Target, a bacterial RidA family protein: MPFQKFHTTQVTAGAGSYSQALLAGRTLYLSGQTGEGLDGAPPARGDAAAQARQACENIRQLLAEAGGDLSHVVKLTNYITDRAYRKPVYAVIAEYFGPHAPASTGVIVDGLASEDFLVEIDATACIPEAGEENED

Starting binder, a 72-residue minibinder: MTQKERDEIRYKELIALAKELIEAGESRSAIIATLLKQMTSVSEEMAKLQRRVMRKMFRLYREHQARKAAQQ

Here is the predicted structure of the unmutated complex.
Amino acid sequence: MPFQKFHTTQVTAGAGSYSQALLAGRTLYLSGQTGEGLDGAPPARGDAAAQARQACENIRQLLAEAGGDLSHVVKLTNYITDRAYRKPVYAVIAEYFGPHAPASTGVIVDGLASEDFLVEIDATACIPEAGEENED
Amino acid sequence: MTQKERDEIRYKELIALAKELIEAGESRSAIIATLLKQMTSVSEEMAKLQRRVMRKMFRLYREHQARKAAQQ
């Protein structure tokens, strides 16, 4: 079956070389999210917790565009550029996802797409089928 | 006031905001971003409110775009 693509109207850093999210059946695949806003706002330099928060907000918006929310995330893969950032990053992740407790992988990597990116969060979600298009 | 009544008031407020943003010509993504800033809780109740708000907003947005296209 064909999949449905979801894009914010914001320009991504990838200059259109990839989709921000793709819905295949009920599985939503999101591109990795960094501390850069979906509108291109730059990452908070040197602040891994702030970057994690922006990444989680990006994920929250992409889910909403596809009709979902944070409770639908089933897997996170977290790329972090320094072990010292793990504690502040995971505190933020716990704030957003702790109630939902997705499966999670965390790794330390040598770098991300820009030297300014300290964290990248890759999420996969299962979106329930749209309910009826009922009025209030 | 019950919790159900508070939730309905909140829903109507968020839909009123959505209508204002749609009439102002905001993009669908910008409207979503603005509404999400008003719904910061990660509770199950907030998730239900969010889905209800977004479903209504998507319909209102589509109808607005259709009216604009028909008026050109």
């Amino acid at each position: 079956m064909p999949f449905q693509k979801f894009h914010t109207t914001q320009v991504t850093a990838g200059a259109g070389s990839y989709s921000q999210a793709l819905l295949a059946g009920r599985t939503l695949y999101l591109s990795g999210q960094t501390g850069e806003g979906l509108d291109g706002a730059p990452p908070a330099r040197g602040d891994a917790a702030a970057q994690a928060r922006q990444a989680c907000e990006n994920i929250r918006q992409l889910l909403a565009e596809a009709g979902g929310d944070l409770s639908h995330v089933v897997k996170l893969t977290n790329y972090i550029t320094d072990r010292a950032y793990r504690k502040p990053v995971y505190a933020v992740i716990a704030e957003y996802f702790g109630p939902h407790a997705p499966a999670s992988t965390g790794v330390i990597v040598d770098g991300l797409a820009s030297e300014d990116f300290l964290v990248e969060i890759d999420a996969t979600a299962c979106i329930p089928e749209a309910g009826e298009e009922n009025e209030d | 006031m019950t919790q159900k009544e508070r939730d309905e008031i909140r829903y109507k407020e968020l839909i009123a905001l959505a209508k204002e943003l749609i009439e102002a010509g905001e993009s669908r993504s910008a409207i979503i971003a603005t509404l999400l800033k008003q719904m910061t809780s990660v509770s199950e109740e907030m998730a239900k409110l969010q889905r209800r708000v977004m479903r209504k907003m998507f319909r209102l947005y589509r109808e607005h775009q259709a009216r604009k296209a028909a008026q050109q």

The site centred on a helical stretch of the target carrying R60, Q61, A64 and E65. It continued through G68, D69 and L70 to a neighbouring patch around Y96 and H100, with the acidic C-terminal tail at its edge. The starting binder met this surface with helix 2, helix 3 and the loop between them.

All structures and binding effects here were computed, and none was measured in the lab. Each design was built on the best one so far, called the template, and compared with it.

## Design 1: R28Y + I32L

Both swaps fell in binder helix 2. R28 had formed a salt bridge with target E65 and a hydrogen bond to its backbone, while I32 had packed against target Q61, A64 and E65.

Predicted binding was greatly reduced, and the binder could no longer be placed reliably. Tyrosine lacks the charge that paired with E65, and leucine branches at a different carbon from isoleucine, which may have spoiled a close fit. Either swap could have been responsible.

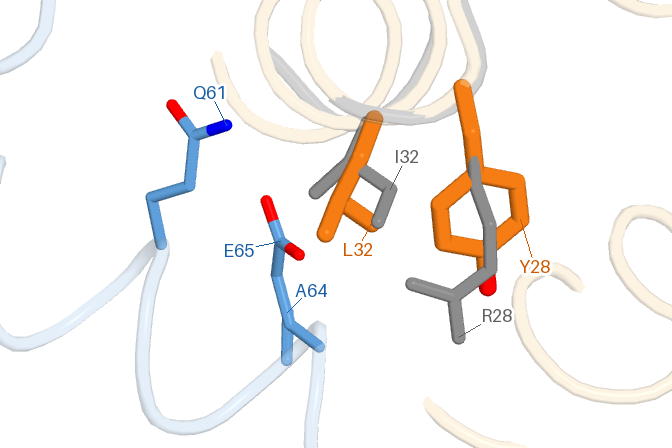
R28Y + I32L overlaid on the template's pose near target Q61, A64 and E65, with old side chains gray, new ones orange and target residues blue. Throughout, dashed lines are the polar contacts of just the one model drawn; the text follows the consensus of the predictions, so the two can differ.

## Design 2: I32W + R51L

Tryptophan replaced I32 against target Q61, A64 and E65. In helix 3, leucine replaced R51, the salt-bridge partner of target D69.

This pair also left predicted binding far lower, with no dependable docked arrangement. The indole ring was probably too bulky for a spot so close to the target helix, and leucine could offer D69 no charge. The two effects could not be separated.

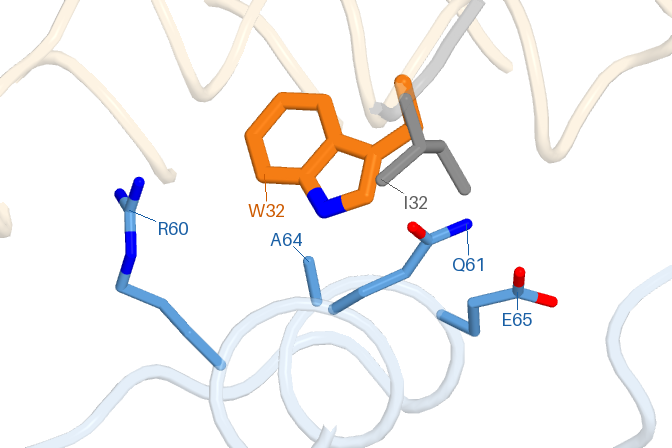
I32W overlaid on the template's pose, with target R60, Q61, A64 and E65.

## Design 3: I32R

Here I32 was changed alone, putting a long, charged side chain where it had rested on target A64 and its neighbours.

The single swap sharply reduced predicted binding, and again no trustworthy pose emerged. Although acidic E65 lay nearby, the position seemed to call for compact nonpolar packing. Leucine, tryptophan and arginine had now all appeared in much weaker predictions, but only arginine had been tested by itself.

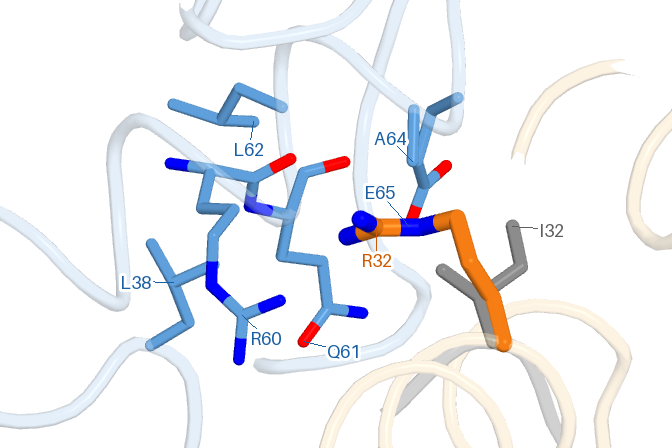
I32R overlaid on the template's pose, with target residues including Q61, A64 and E65.

## Design 4: S43P + A47R

Binder S43, in the loop before helix 3, had made no lasting contact with the target. A47, in helix 3, had only grazed target D69.

Predicted binding was essentially unchanged, so the template stayed. P43 remained out of contact, and R47 donated a hydrogen bond to the backbone of target Y96. An exposed hydrogen bond competes with water and often adds little, which may be why this one brought no net gain.

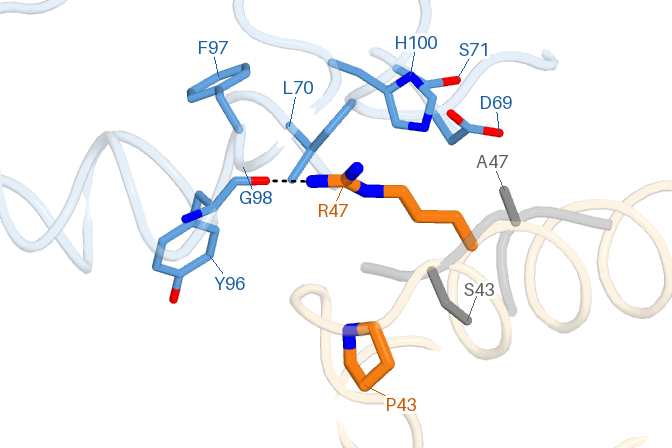
S43P + A47R, with target residues including D69, L70, Y96 and H100.

## Design 5: A47M

The same alanine, whose methyl group scarcely reached target D69, became methionine.

Predicted binding improved, and this design became the template. M47 packed against D69. Its flexible, uncharged side chain probably filled space that alanine had left open, without the cost of stripping water from a charged group such as arginine's.

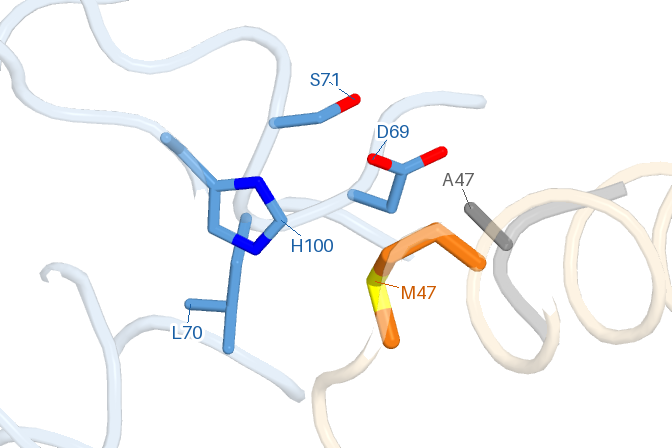
A47M, with target D69, L70, S71 and H100.

## Design 6: M47R + Q50E + M57K

All three swaps were in helix 3. M47 had packed on target D69, and M57 had no regular partner. Q50, hydrogen-bonded to the backbone of target G68 in the starting design, now only brushed R60, A64, G68 and D69.

Together the swaps reduced predicted binding. R47 hydrogen-bonded to the backbone of target Y96 and packed on P99, E50 formed a salt bridge with R60, and K57 stayed clear of the target. Giving up the methionine packing was a plausible cause, since arginine had shown no advantage over alanine in design 4, though the other swaps may have contributed.

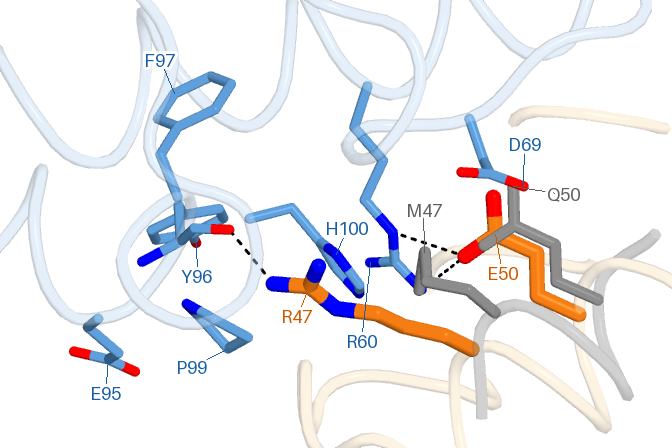
M47R + Q50E, with target residues including R60, D69, Y96 and P99.

## Design 7: R28L + M47R + Q50R

Leucine replaced R28, which had been bonded to target E65. Arginines replaced M47, which lay on D69, and Q50, which sat loosely near R60 and G68.

The reduction in predicted binding was large, and the complex had no reliable pose. Two established contacts had been removed at once, and R50 may also have been repelled by target R60. Both designs lacking R28 fared badly, but each carried other swaps that could account for it.

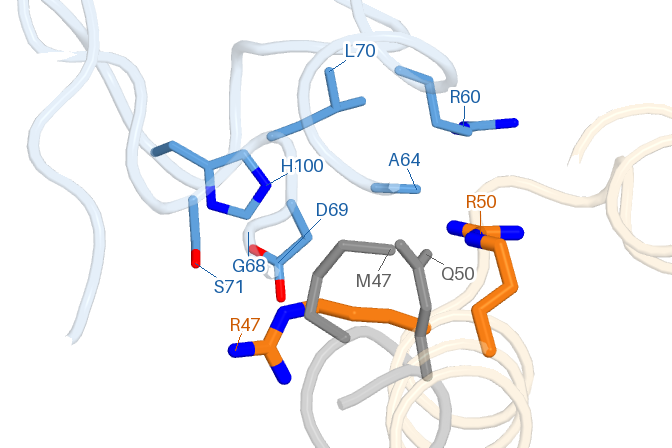
M47R + Q50R, with target residues including R60, G68, D69 and L70.

## Design 8: L36Q

L36, in helix 2, had packed against target R60 and Q61, and its backbone had accepted a hydrogen bond from R60.

With glutamine there, predicted binding was reduced. Q36 kept the backbone bond and the packing on R60, and it added hydrogen bonds to the backbones of R60 and Q61. Binder Q50 also gained a bond to R60. Packing on Q61 was lost, however, which suggested that nonpolar cover over these side-chain stems was worth more than the extra polar contacts.

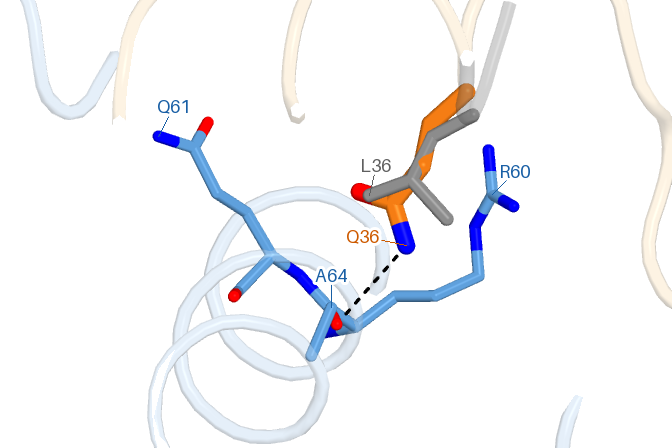
L36Q, with target R60, Q61 and A64.

## Design 9: A33N + R55H + R59Y

A33, in helix 2, had hydrogen-bonded to target Q61 through its backbone. In helix 3, R55 had packed on target E133, and R59 had skimmed the tail residues E133, N134 and E135.

The combination left predicted binding about where it was, and it was not carried forward. N33 added a side-chain hydrogen bond to Q61, H55 both packed on and hydrogen-bonded to E133, and Y59 made no persistent contact. The tail was probably too mobile and exposed for contacts there to count for much.

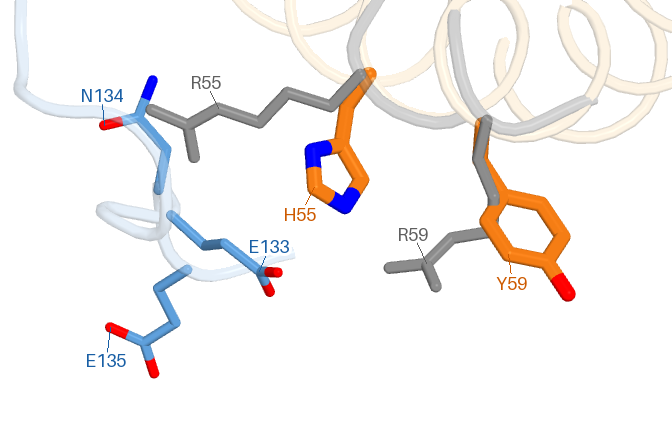
R55H + R59Y, with target E133, N134 and E135.

## Design 10: R59Q

This swap removed only the charge and some of the length of R59, which had lightly touched the target's acidic tail.

No real change in predicted binding followed. Q59 had no consistent target partner. As with tyrosine in design 9, losing the arginine appeared to cost nothing, so its nearness to the glutamates was likely incidental.

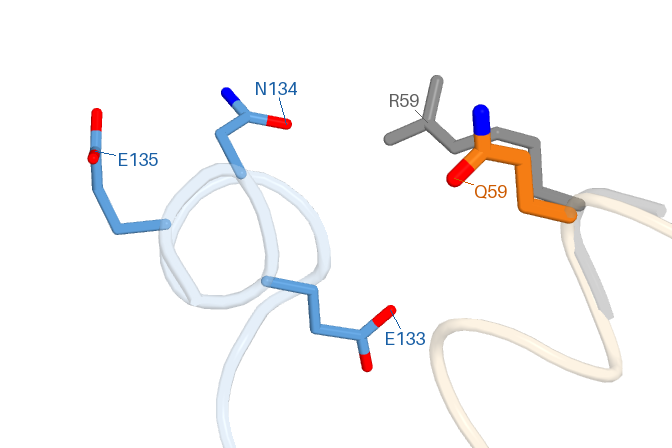
R59Q, with target E133, N134 and E135.

## Design 11: A33G

Glycine removed the methyl group from A33, whose backbone had bonded to target Q61.

Predicted binding was unchanged, and the template kept alanine. G33 made only glancing contact with Q61, without the hydrogen bond. Since asparagine had also been tolerated, position 33 seemed to contribute little, unlike its neighbour I32.

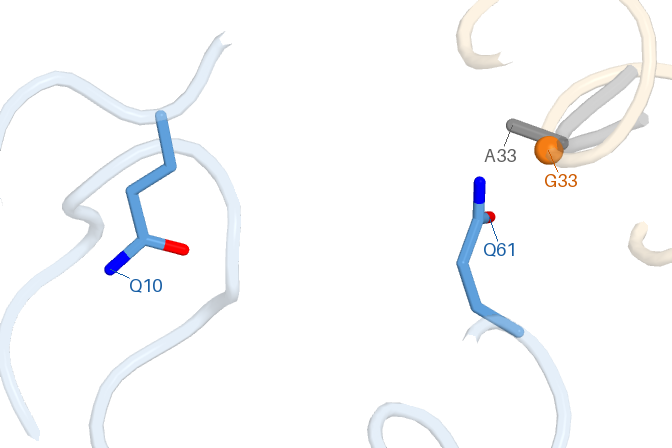
A33G, with target Q10 and Q61.

## Design 12: R10E + V42F

R10, in binder helix 1, had been out of contact with the target. V42, in the loop between helices 2 and 3, had packed on target L70 and Y96 and made a backbone hydrogen bond to H100.

The pair improved predicted binding, and both swaps entered the template. F42 kept the valine's contacts and extended its packing to target R60 and E95. Nearby, binder E44 gained packing and a hydrogen bond with H100. E10 touched nothing on the target, so fuller occupation of this hollow by the phenyl ring was the likelier explanation, although neither swap was tested alone.

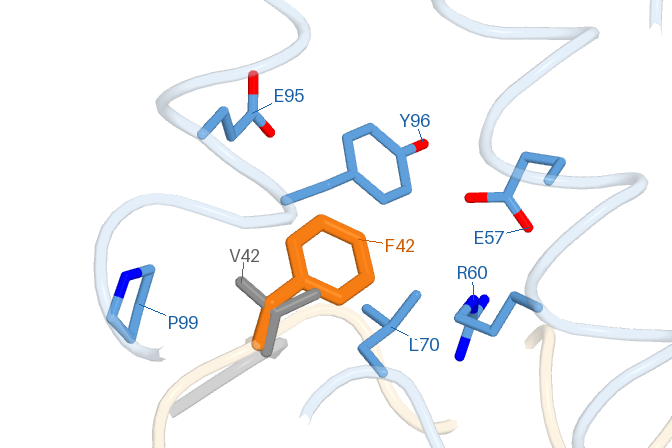
V42F, with target residues including R60, L70, E95 and Y96.

## Design 13: F42W

F42, lying among target R60, L70, E95 and Y96, was enlarged to tryptophan.

Predicted binding was greatly reduced. W42 packed on the same residues and added a hydrogen bond to E95, but the backbone bond to H100 disappeared. So did the packing of binder E44 on H100 and a hydrogen bond from binder R51 to target S71. The larger ring probably overfilled the hollow and shifted the loop and helix 3.

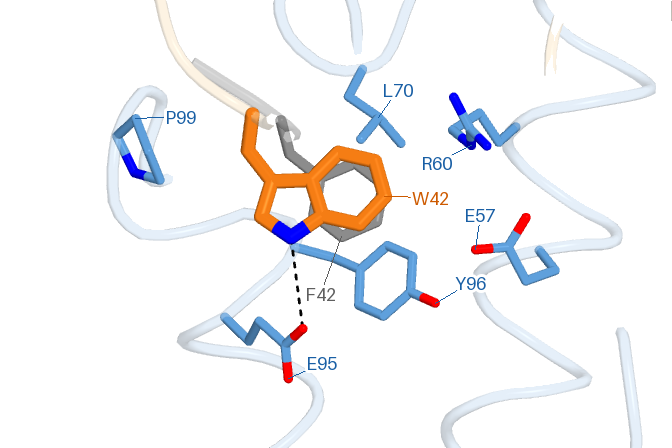
F42W, with target residues including R60, L70, E95 and Y96.

## Design 14: M39E

M39, in the same binder loop, had engaged target R60 through a backbone hydrogen bond.

Glutamate made no appreciable difference to predicted binding and was not kept. E39 formed a salt bridge with R60 in place of the backbone bond. One polar contact had apparently been traded for another of similar worth.

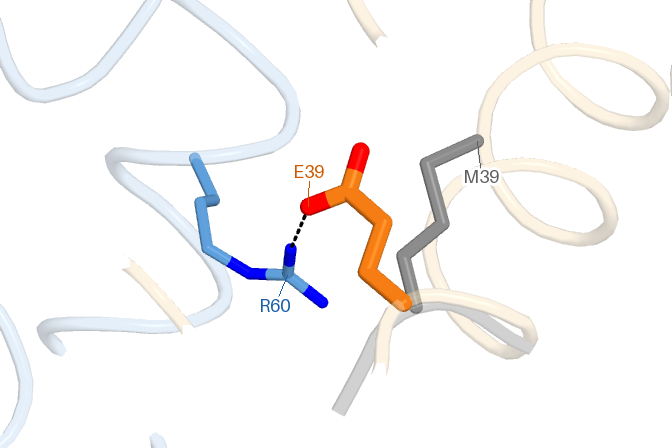
M39E, with target R60.

## Design 15: Q50S

Q50, in light contact with target R60, A64, G68 and D69, was shortened to serine.

This reduced predicted binding. S50 had no stable contact with the target, while binder M47 picked up packing on H100. The contacts explained the loss only weakly. Glutamine may have been a useful space filler, and serine is also less favourable in a helix.

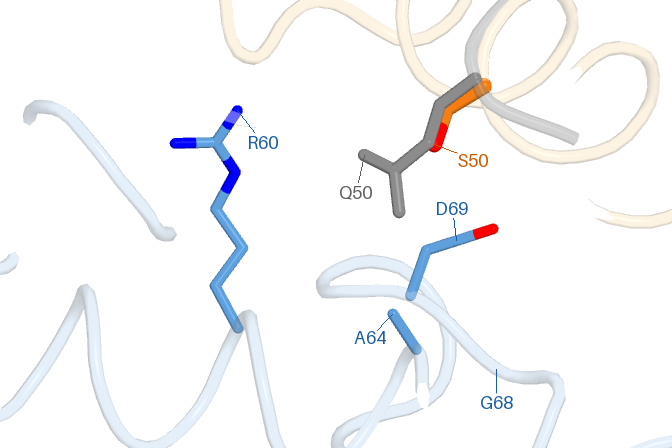
Q50S, with target R60, A64, G68 and D69.

## Design 16: E44K + F58N + R62Y

These swaps ran along helix 3. E44 had packed on and hydrogen-bonded to target H100, F58 had just reached A64 and G67, and R62 had no steady partner.

Predicted binding was improved, and all three swaps passed into the template. K44 only brushed target P99 and H100, and neither N58 nor Y62 held a contact. In helix 2, R28 went from a salt bridge with target E65 to packing against it. These contacts did not account for the gain, and no single swap could be credited.

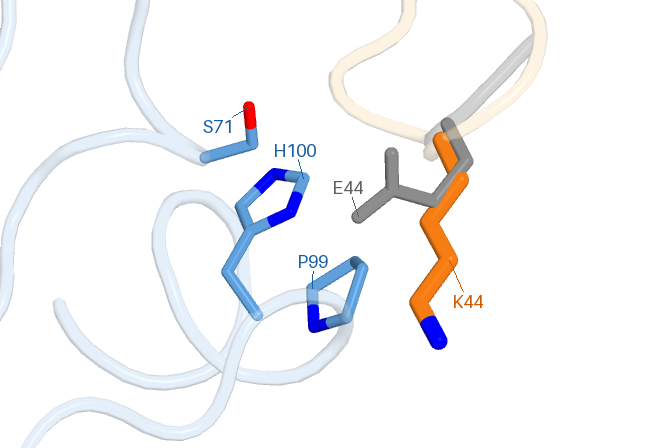
E44K, with target S71, P99 and H100.

## Design 17: S29E

S29, near the start of helix 2, had hydrogen-bonded to target E65 and, through its backbone, to Q61.

Predicted binding remained about the same, and serine was retained. E29 kept the backbone bond and packed on E65, though this brought two negative charges close together. The added packing may have offset the repulsion and the lost hydrogen bond.

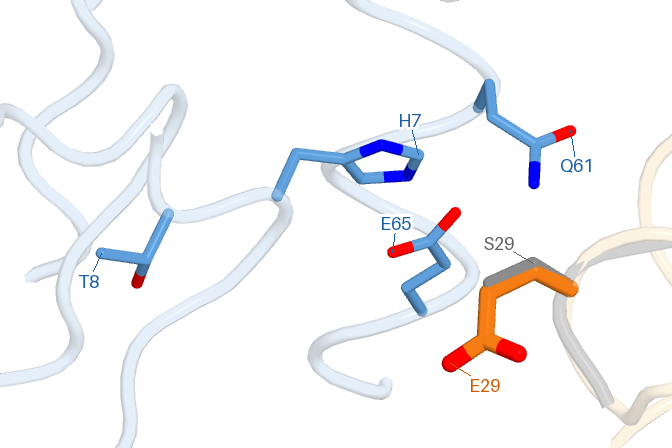
S29E, with target H7, T8, Q61 and E65.

## The final design and what the target favoured

The best design overall was design 16, carrying R10E + V42F + E44K + A47M + F58N + R62Y. Its predicted binding was greatly improved over the starting binder, and its interface was modelled with confidence.

Final sequence: MTQKERDEIEYKELIALAKELIEAGESRSAIIATLLKQMTSFSKEMMKLQRRVMRKMNRLYYEHQARKAAQQ

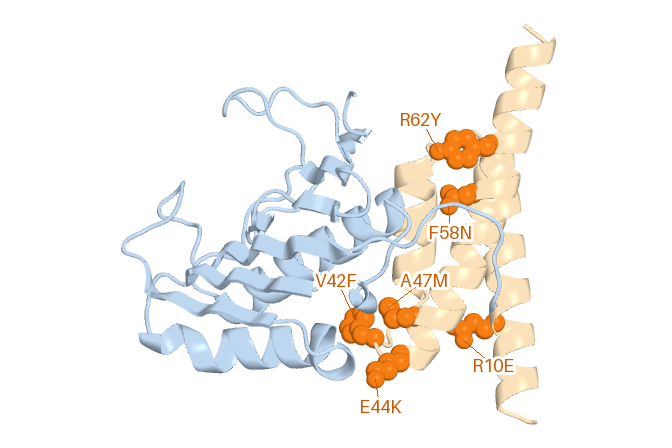
The final complex, with the target pale blue, the binder pale orange and side chains that differ from the start as orange spheres.

The predictions favoured well-fitted nonpolar side chains at four binder positions. In helix 2, these were I32 against target Q61, A64 and E65, and L36 across R60 and Q61. The loop was best served by F42 among target R60, L70, E95 and Y96, and helix 3 by M47 on D69 and L70.

Around this core, the predictions supported keeping a side chain of glutamine's reach at 50. R28 beside target E65 and R51 beside D69 and S71 also looked worth keeping, though neither was changed alone. Binder positions 29, 33, 39, 55 and 59 tolerated the swaps tried.

The changes to avoid were a charged or probably a bulky residue at 32, a polar one at 36, tryptophan at 42 and serine at 50. Extra hydrogen bonds and salt bridges repeatedly brought no predicted gain, even on this charged surface, and were a poor trade where they displaced close packing.